Student: The target is an efflux RND transporter periplasmic adaptor subunit from Hyphomicrobiales: MAGGHVLAQGISSEDLRSVSPEVGPEIRAQLTPRQYTTLSSELAGRIDRINTKLGDHFKKGDSLIIFDCVIQRAQVAHAQALAVQAEKTFGINQRLLALKSIGQLELDVSAAEVQKSKADLASANAVASKCSIEAPFNGITVEQRAREFQYASPGQPLLDILDDRSLEVELIAPSRWLSWLKPGYVFALHIDETGNNYPAKITRIGGRVDPVSQSIKVVGEITSDAPELIAGMSGRALIAAPH

The starting design is a 94-residue minibinder: DRRARRRFRRIYRKVRRIVEEELPEESPQFKQFVLRFLDFARDNFQAGDLEQAEAALIVAIILLIAYFRQLSGSSPSAAERVEELQRLLEELRR

Tutor: All structures and binding changes here are computer predictions, not lab measurements.

Student: What happens if the binder's Ala56, in helix 3, becomes Val?

Tutor: The modelled interaction gets weaker. Ala56 only grazes the target's Val186, and Val packs against it. But the binder's Phe33 loses Ala188, its Ala55 loses Tyr185, and its Gln52 switches a backbone hydrogen bond from Pro183 to Gly184. The extra bulk probably unsettles its neighbours.

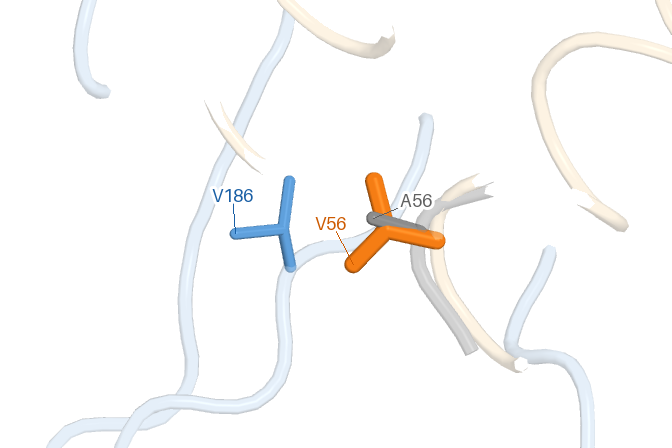
Ala56 to Val beside the target's Val186, with the old side chain gray, the new one orange and target residues blue. Each close-up shows one of several predicted models, with close polar atoms joined by dashes; the text follows the consensus of the predictions, so the two can differ.

Student: How about Arg93 to Gln, in helix 4?

Tutor: That also weakens the modelled interaction. Arg93 rests against the target's Val23 and His243, which Gln hardly reaches, so length may matter.

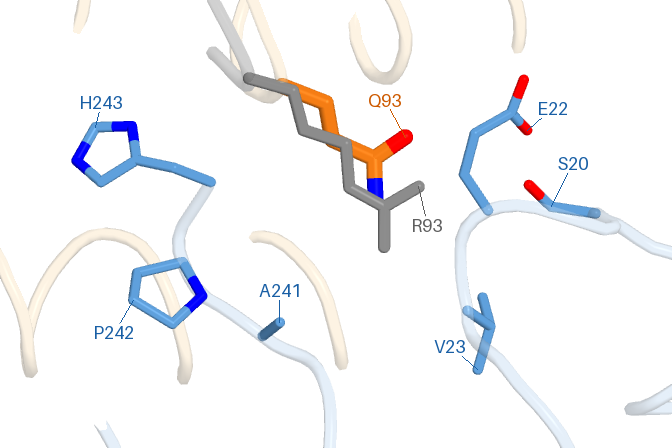
Arg93 to Gln, with the target's Glu22, Val23 and His243.

Student: And Glu51 to Lys, in helix 3?

Tutor: Predicted binding is far weaker. Glu51 forms a salt bridge with the target's Lys182, and the mutant cannot be placed reliably on the target. Repulsion between like charges is a plausible cause.

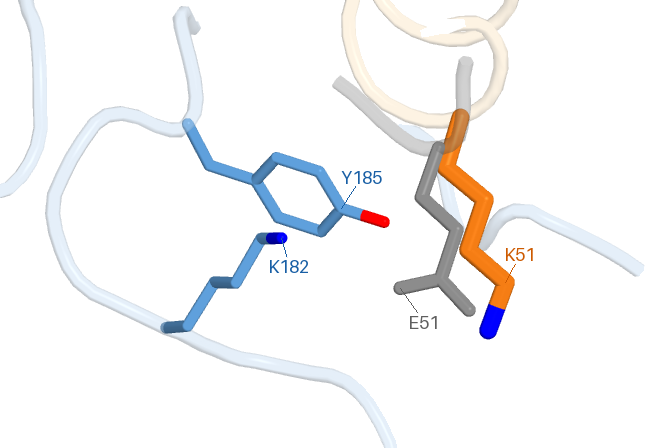
Glu51 to Lys, with the target's Lys182 and Tyr185.

Student: What does Gln52 to Ser do next door?

Tutor: It makes the modelled interaction much weaker. Gln52 hydrogen bonds to the target's backbone at Pro183 and Tyr185 and packs against Gly184 and Tyr185. Ser only brushes this stretch, and nothing in this design seems to make up the loss.

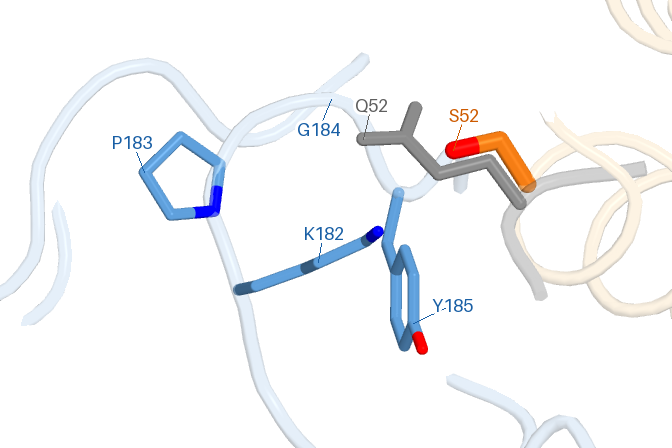
Gln52 to Ser, with target residues Lys182 to Tyr185.

Student: Further along helix 3, what about Gln70 to Trp?

Tutor: The modelled interaction weakens. Gln70 hydrogen bonds to the target's Asp15 and the backbone of Gly10. Trp finds no lasting contact, and the binder's Ile62 loses the target's Leu238. A large ring seems ill suited to this polar spot.

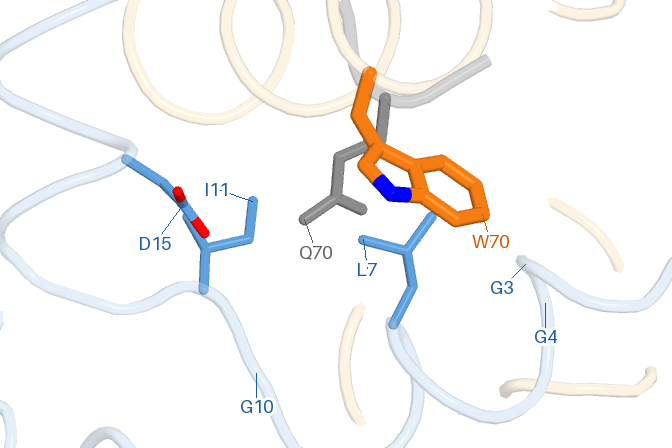
Gln70 to Trp, with the target's Gly10, Ile11 and Asp15.

Student: How does Phe37 to Tyr fare, in helix 2?

Tutor: Predicted binding falls sharply. Phe37 lies on a hydrophobic patch of target strands, made of Val186, Phe187, Ala188 and Pro199. With Tyr, the binder has no dependable placement. The added hydroxyl may lack room or a hydrogen-bond partner.

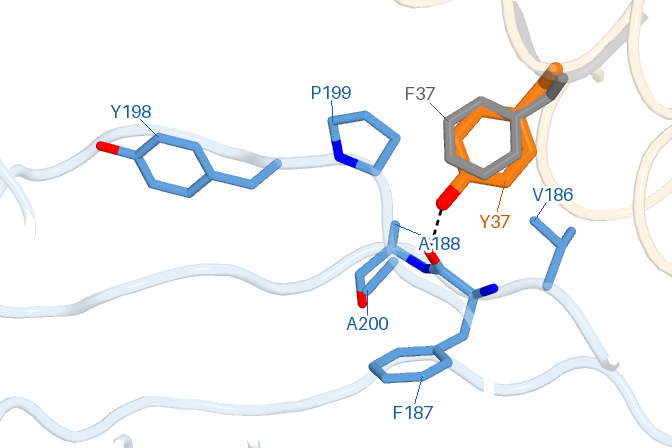
Phe37 to Tyr, with the target's Val186, Phe187, Ala188 and Pro199.

Student: And Gln29 to Arg, in the same helix?

Tutor: The modelled interaction stays about the same. Gln29 skims the target's Ala8, and Arg skims Gln9 and Asn196, so neither seems to contribute much. The starting design remains the current lead.

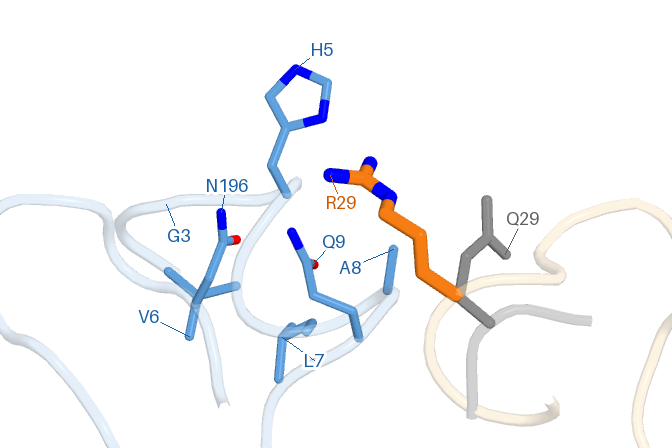
Gln29 to Arg, with the target's Ala8, Gln9 and Asn196.

Student: What if Gln52 becomes Asn?

Tutor: The modelled interaction is far weaker, and the bound arrangement becomes uncertain. Asn keeps the amide but is a carbon shorter, perhaps too short for Gln's hydrogen bonds to the target's backbone.

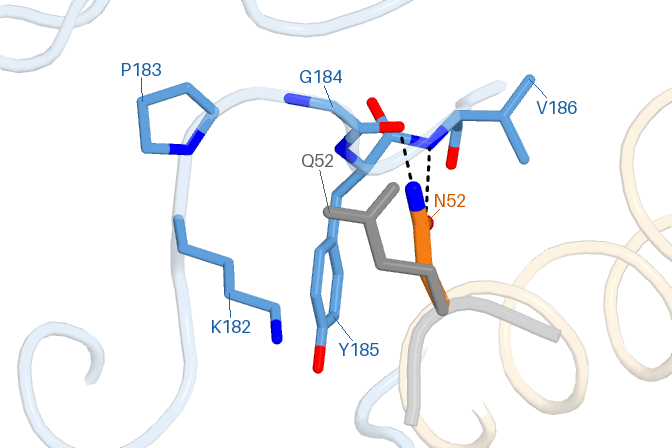
Gln52 to Asn, with target residues Lys182 to Val186.

Student: What about Arg93 to Ser?

Tutor: Weaker binding is predicted. Ser loses the target's Val23 and only grazes His243, while the binder's Ile58 loses Pro242. As with Gln, a shorter side chain seems unable to replace Arg.

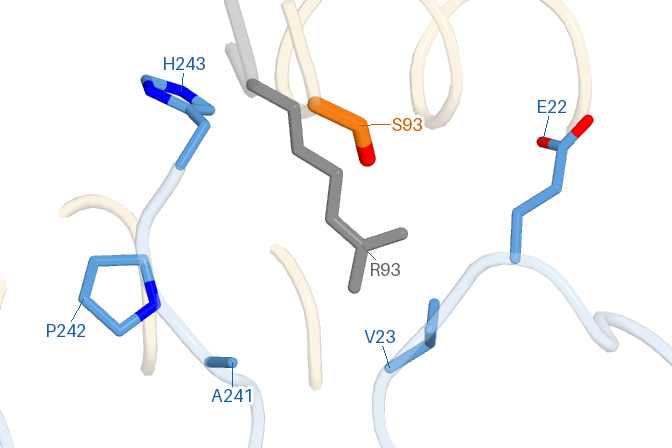
Arg93 to Ser, with the target's Val23, Pro242 and His243.

Student: And Arg36 to Thr, in helix 2?

Tutor: The modelled interaction gets stronger, and this mutant becomes the current lead. Both side chains pack against the target's Pro199, so local contacts don't explain the gain. Elsewhere, the binder's Arg93 gains a hydrogen bond to the backbone of Ala241, which may reflect slightly different seating.

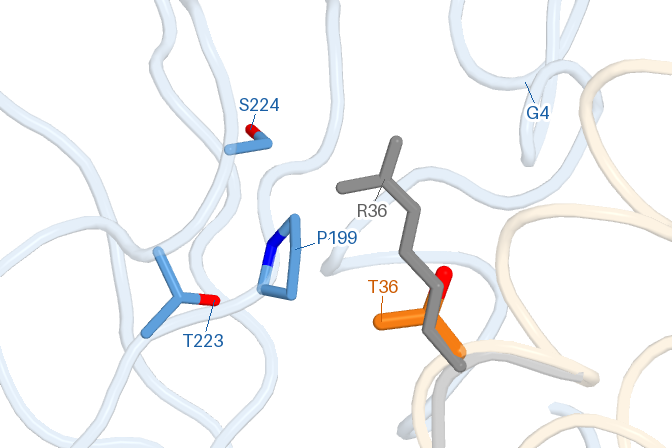
Arg36 to Thr, with the target's Pro199, Thr223 and Ser224.

Student: With Thr36 in place, what does Gln70 to Lys do?

Tutor: Predicted binding is essentially unchanged, so Gln stays. Lys trades the hydrogen bonds to the target's Gly10 and Asp15 for packing and a salt bridge with Asp15, while the binder's Arg69 loses Val19. Unlike Trp, Lys keeps a polar link here, which may explain the even exchange.

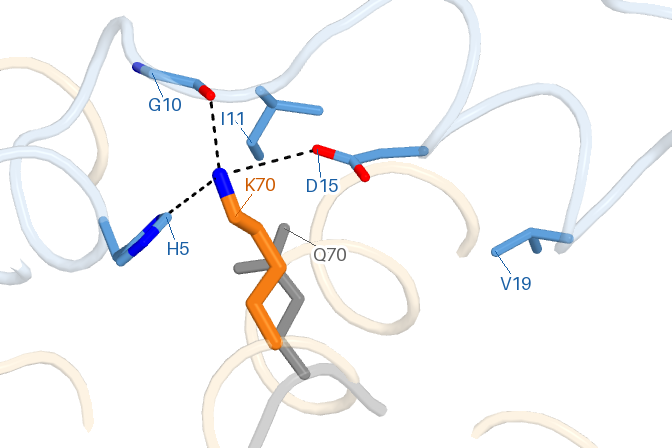
Gln70 to Lys, with the target's Gly10, Asp15 and Val19.

Student: How about Gln29 to Gly?

Tutor: The modelled interaction holds level, and the mutation is not kept. In the current lead, Gln29 packs against and hydrogen bonds to the target's Gln9, whereas Gly just brushes Leu7 and Ala8. The binder's Arg93 also loses its bond to Ala241, which cautions against crediting that bond for Thr36's gain.

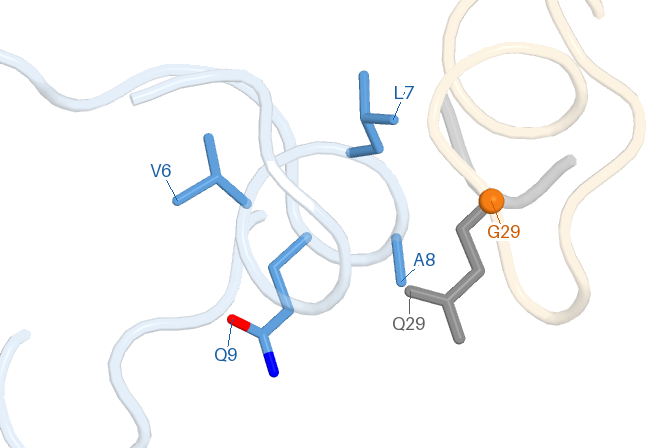
Gln29 to Gly, with target residues Val6 to Gln9.

Student: And Val59 to Trp, in helix 3?

Tutor: That gives a weaker modelled interaction. Val59 only lightly meets the target's Val186, Ala188 and Ala240. Trp packs against these, plus Val23, Phe187, Leu238 and Ile239, and hydrogen bonds to the Val186 backbone. But the binder shifts: despite new contacts elsewhere, its Gln52, Ala55 and Ile58 lose Pro183, Tyr185 and Ala240, respectively. The ring apparently fits at the expense of the surrounding interface.

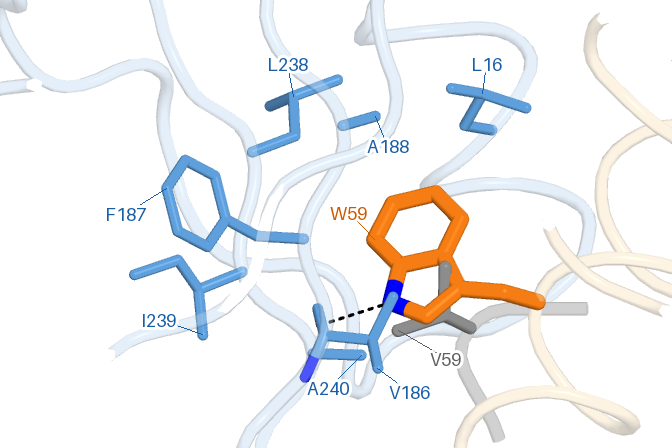
Val59 to Trp, with the target's Val186, Phe187, Ala188, Leu238 and Ala240.

Student: What happens with Glu51 to Tyr?

Tutor: The modelled interaction weakens. Tyr packs against the target's Trp180, Lys182, Tyr185 and Pro242 and hydrogen bonds to the Trp180 backbone. However, the salt bridge to Lys182 is gone, as is the binder's Arg93 bond to Ala241. Added packing seems a poor substitute for the negative charge.

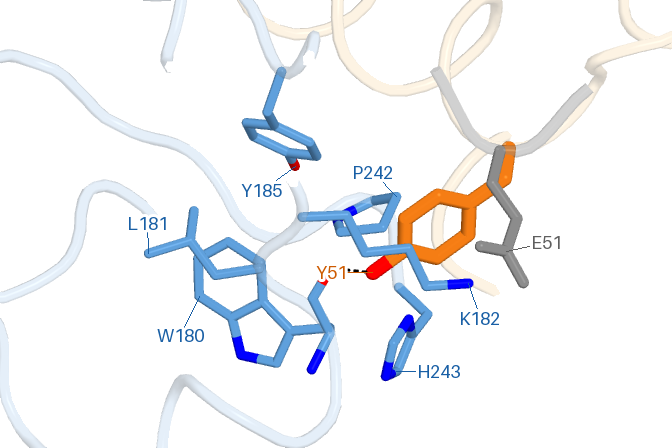
Glu51 to Tyr, with the target's Trp180, Lys182, Tyr185 and Pro242.

Student: What about Ala55 to Asn, in helix 3?

Tutor: This strengthens the modelled interaction, so the current lead now carries Thr36 and Asn55. Asn keeps Ala's packing against the target's Tyr185 and adds a hydrogen bond to the Val186 backbone. Satisfying an exposed backbone group on that strand probably helps. Elsewhere, the binder's Arg69 trades packing on Val19 for a salt bridge with Glu22, and its Ile58 loses Pro242.

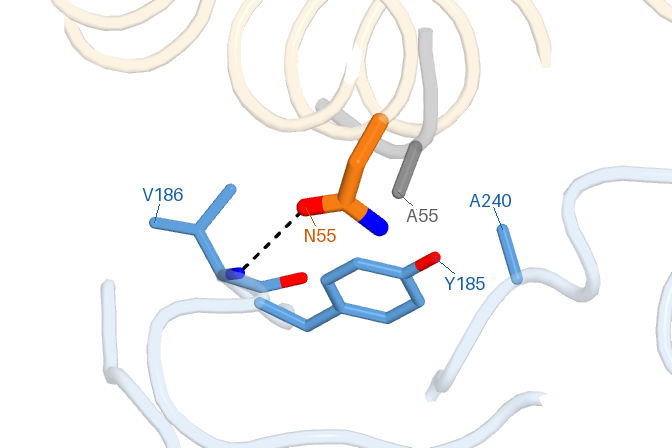
Ala55 to Asn, with the target's Tyr185, Val186 and Ala240.

Student: How does Gln29 to Gly fare on this new background?

Tutor: Again predicted binding hardly moves, and Gln stays. Both residues merely skim the target's Gln9, consistent with a peripheral position.

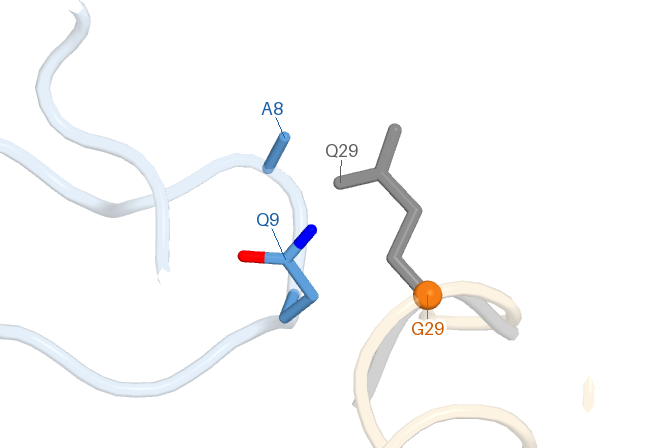
Gln29 to Gly, with the target's Ala8 and Gln9.

Student: And Glu51 to Asp?

Tutor: The modelled interaction is about as strong, so Glu remains. Asp gives up packing against the target's Lys182 but keeps the salt bridge, along with the hydrogen bond and packing that Glu now has with Tyr185. Taken with Lys and Tyr, this suggests charge matters more than length.

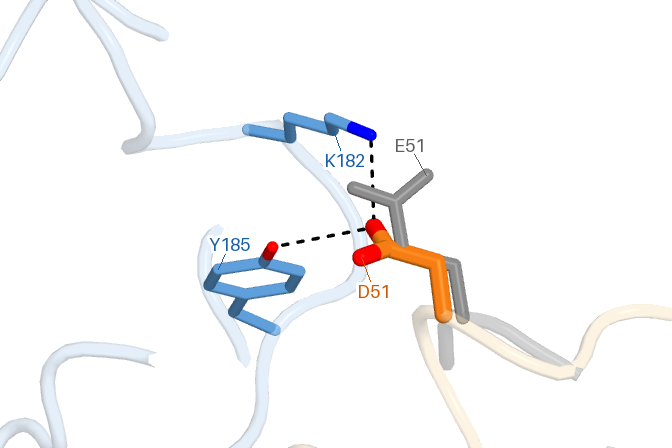
Glu51 to Asp, with the target's Lys182 and Tyr185.

Student: What does Gln52 to Ala do?

Tutor: It leaves the modelled interaction much as it was, and the current lead stands. Ala loses the backbone hydrogen bonds and only grazes the target's Tyr185. The binder's Glu51 also loses its Tyr185 contacts and its packing on Lys182. The contacts don't explain why this is tolerated when Ser and Asn were so costly. Asn55 may now secure that strand, or Ala may suit the helix better, but both residue and background differ, so neither idea is isolated.

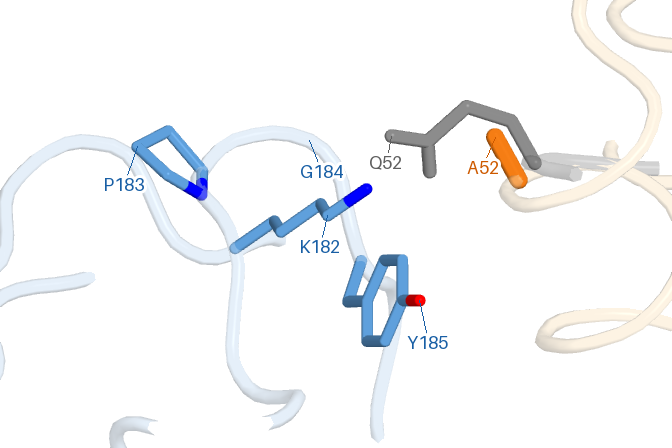
Gln52 to Ala, with target residues Lys182 to Tyr185.

Student: Which design is best overall?

Tutor: The one with Arg36 to Thr and Ala55 to Asn. Its interface is confidently modelled, and its predicted binding is far stronger than the starting design's: DRRARRRFRRIYRKVRRIVEEELPEESPQFKQFVLTFLDFARDNFQAGDLEQAENALIVAIILLIAYFRQLSGSSPSAAERVEELQRLLEELRR

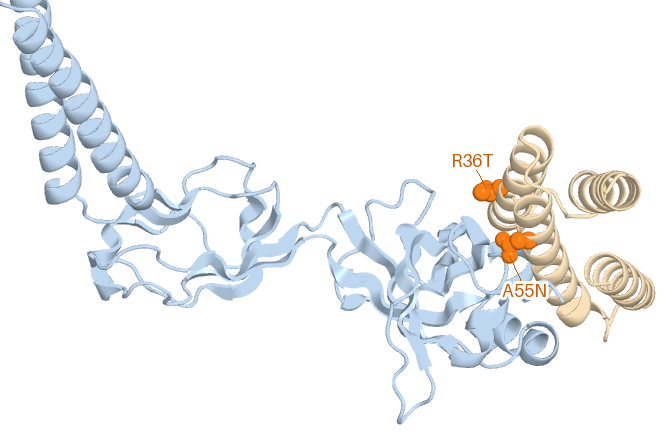
The final complex, with the target pale blue, the binder pale orange and the changed side chains, Thr36 and Asn55, as orange spheres.

Student: So what does this target want from a binder?

Tutor: The predictions favor hydrophobic packing bordered by well-placed polar groups. The binder's Phe33, Phe37 and Phe40 cover the target's strands around Val186, Ala188 and Pro199, with Thr preferred to Arg at 36. Its Phe30, Ile58 and Ile62 add packing on Ile11, Ala240 and the Val19, Val23 and Leu238 patch, though of these hydrophobic residues only Phe37 was varied.

On the polar side, they favor an acid at binder position 51 for the target's Lys182, Asn at 55 for the Val186 backbone, and a long Arg at 93 beside His243. Gln suits 52, although Ala is tolerated in the final design. Position 70 accepts Gln or Lys, and 29 is permissive. The predictions argue against losing or reversing the charge at 51, Ser or Asn at 52, shortening 93, a hydroxyl on Phe37, and added bulk at 56, 59 or 70, even where it brings new contacts.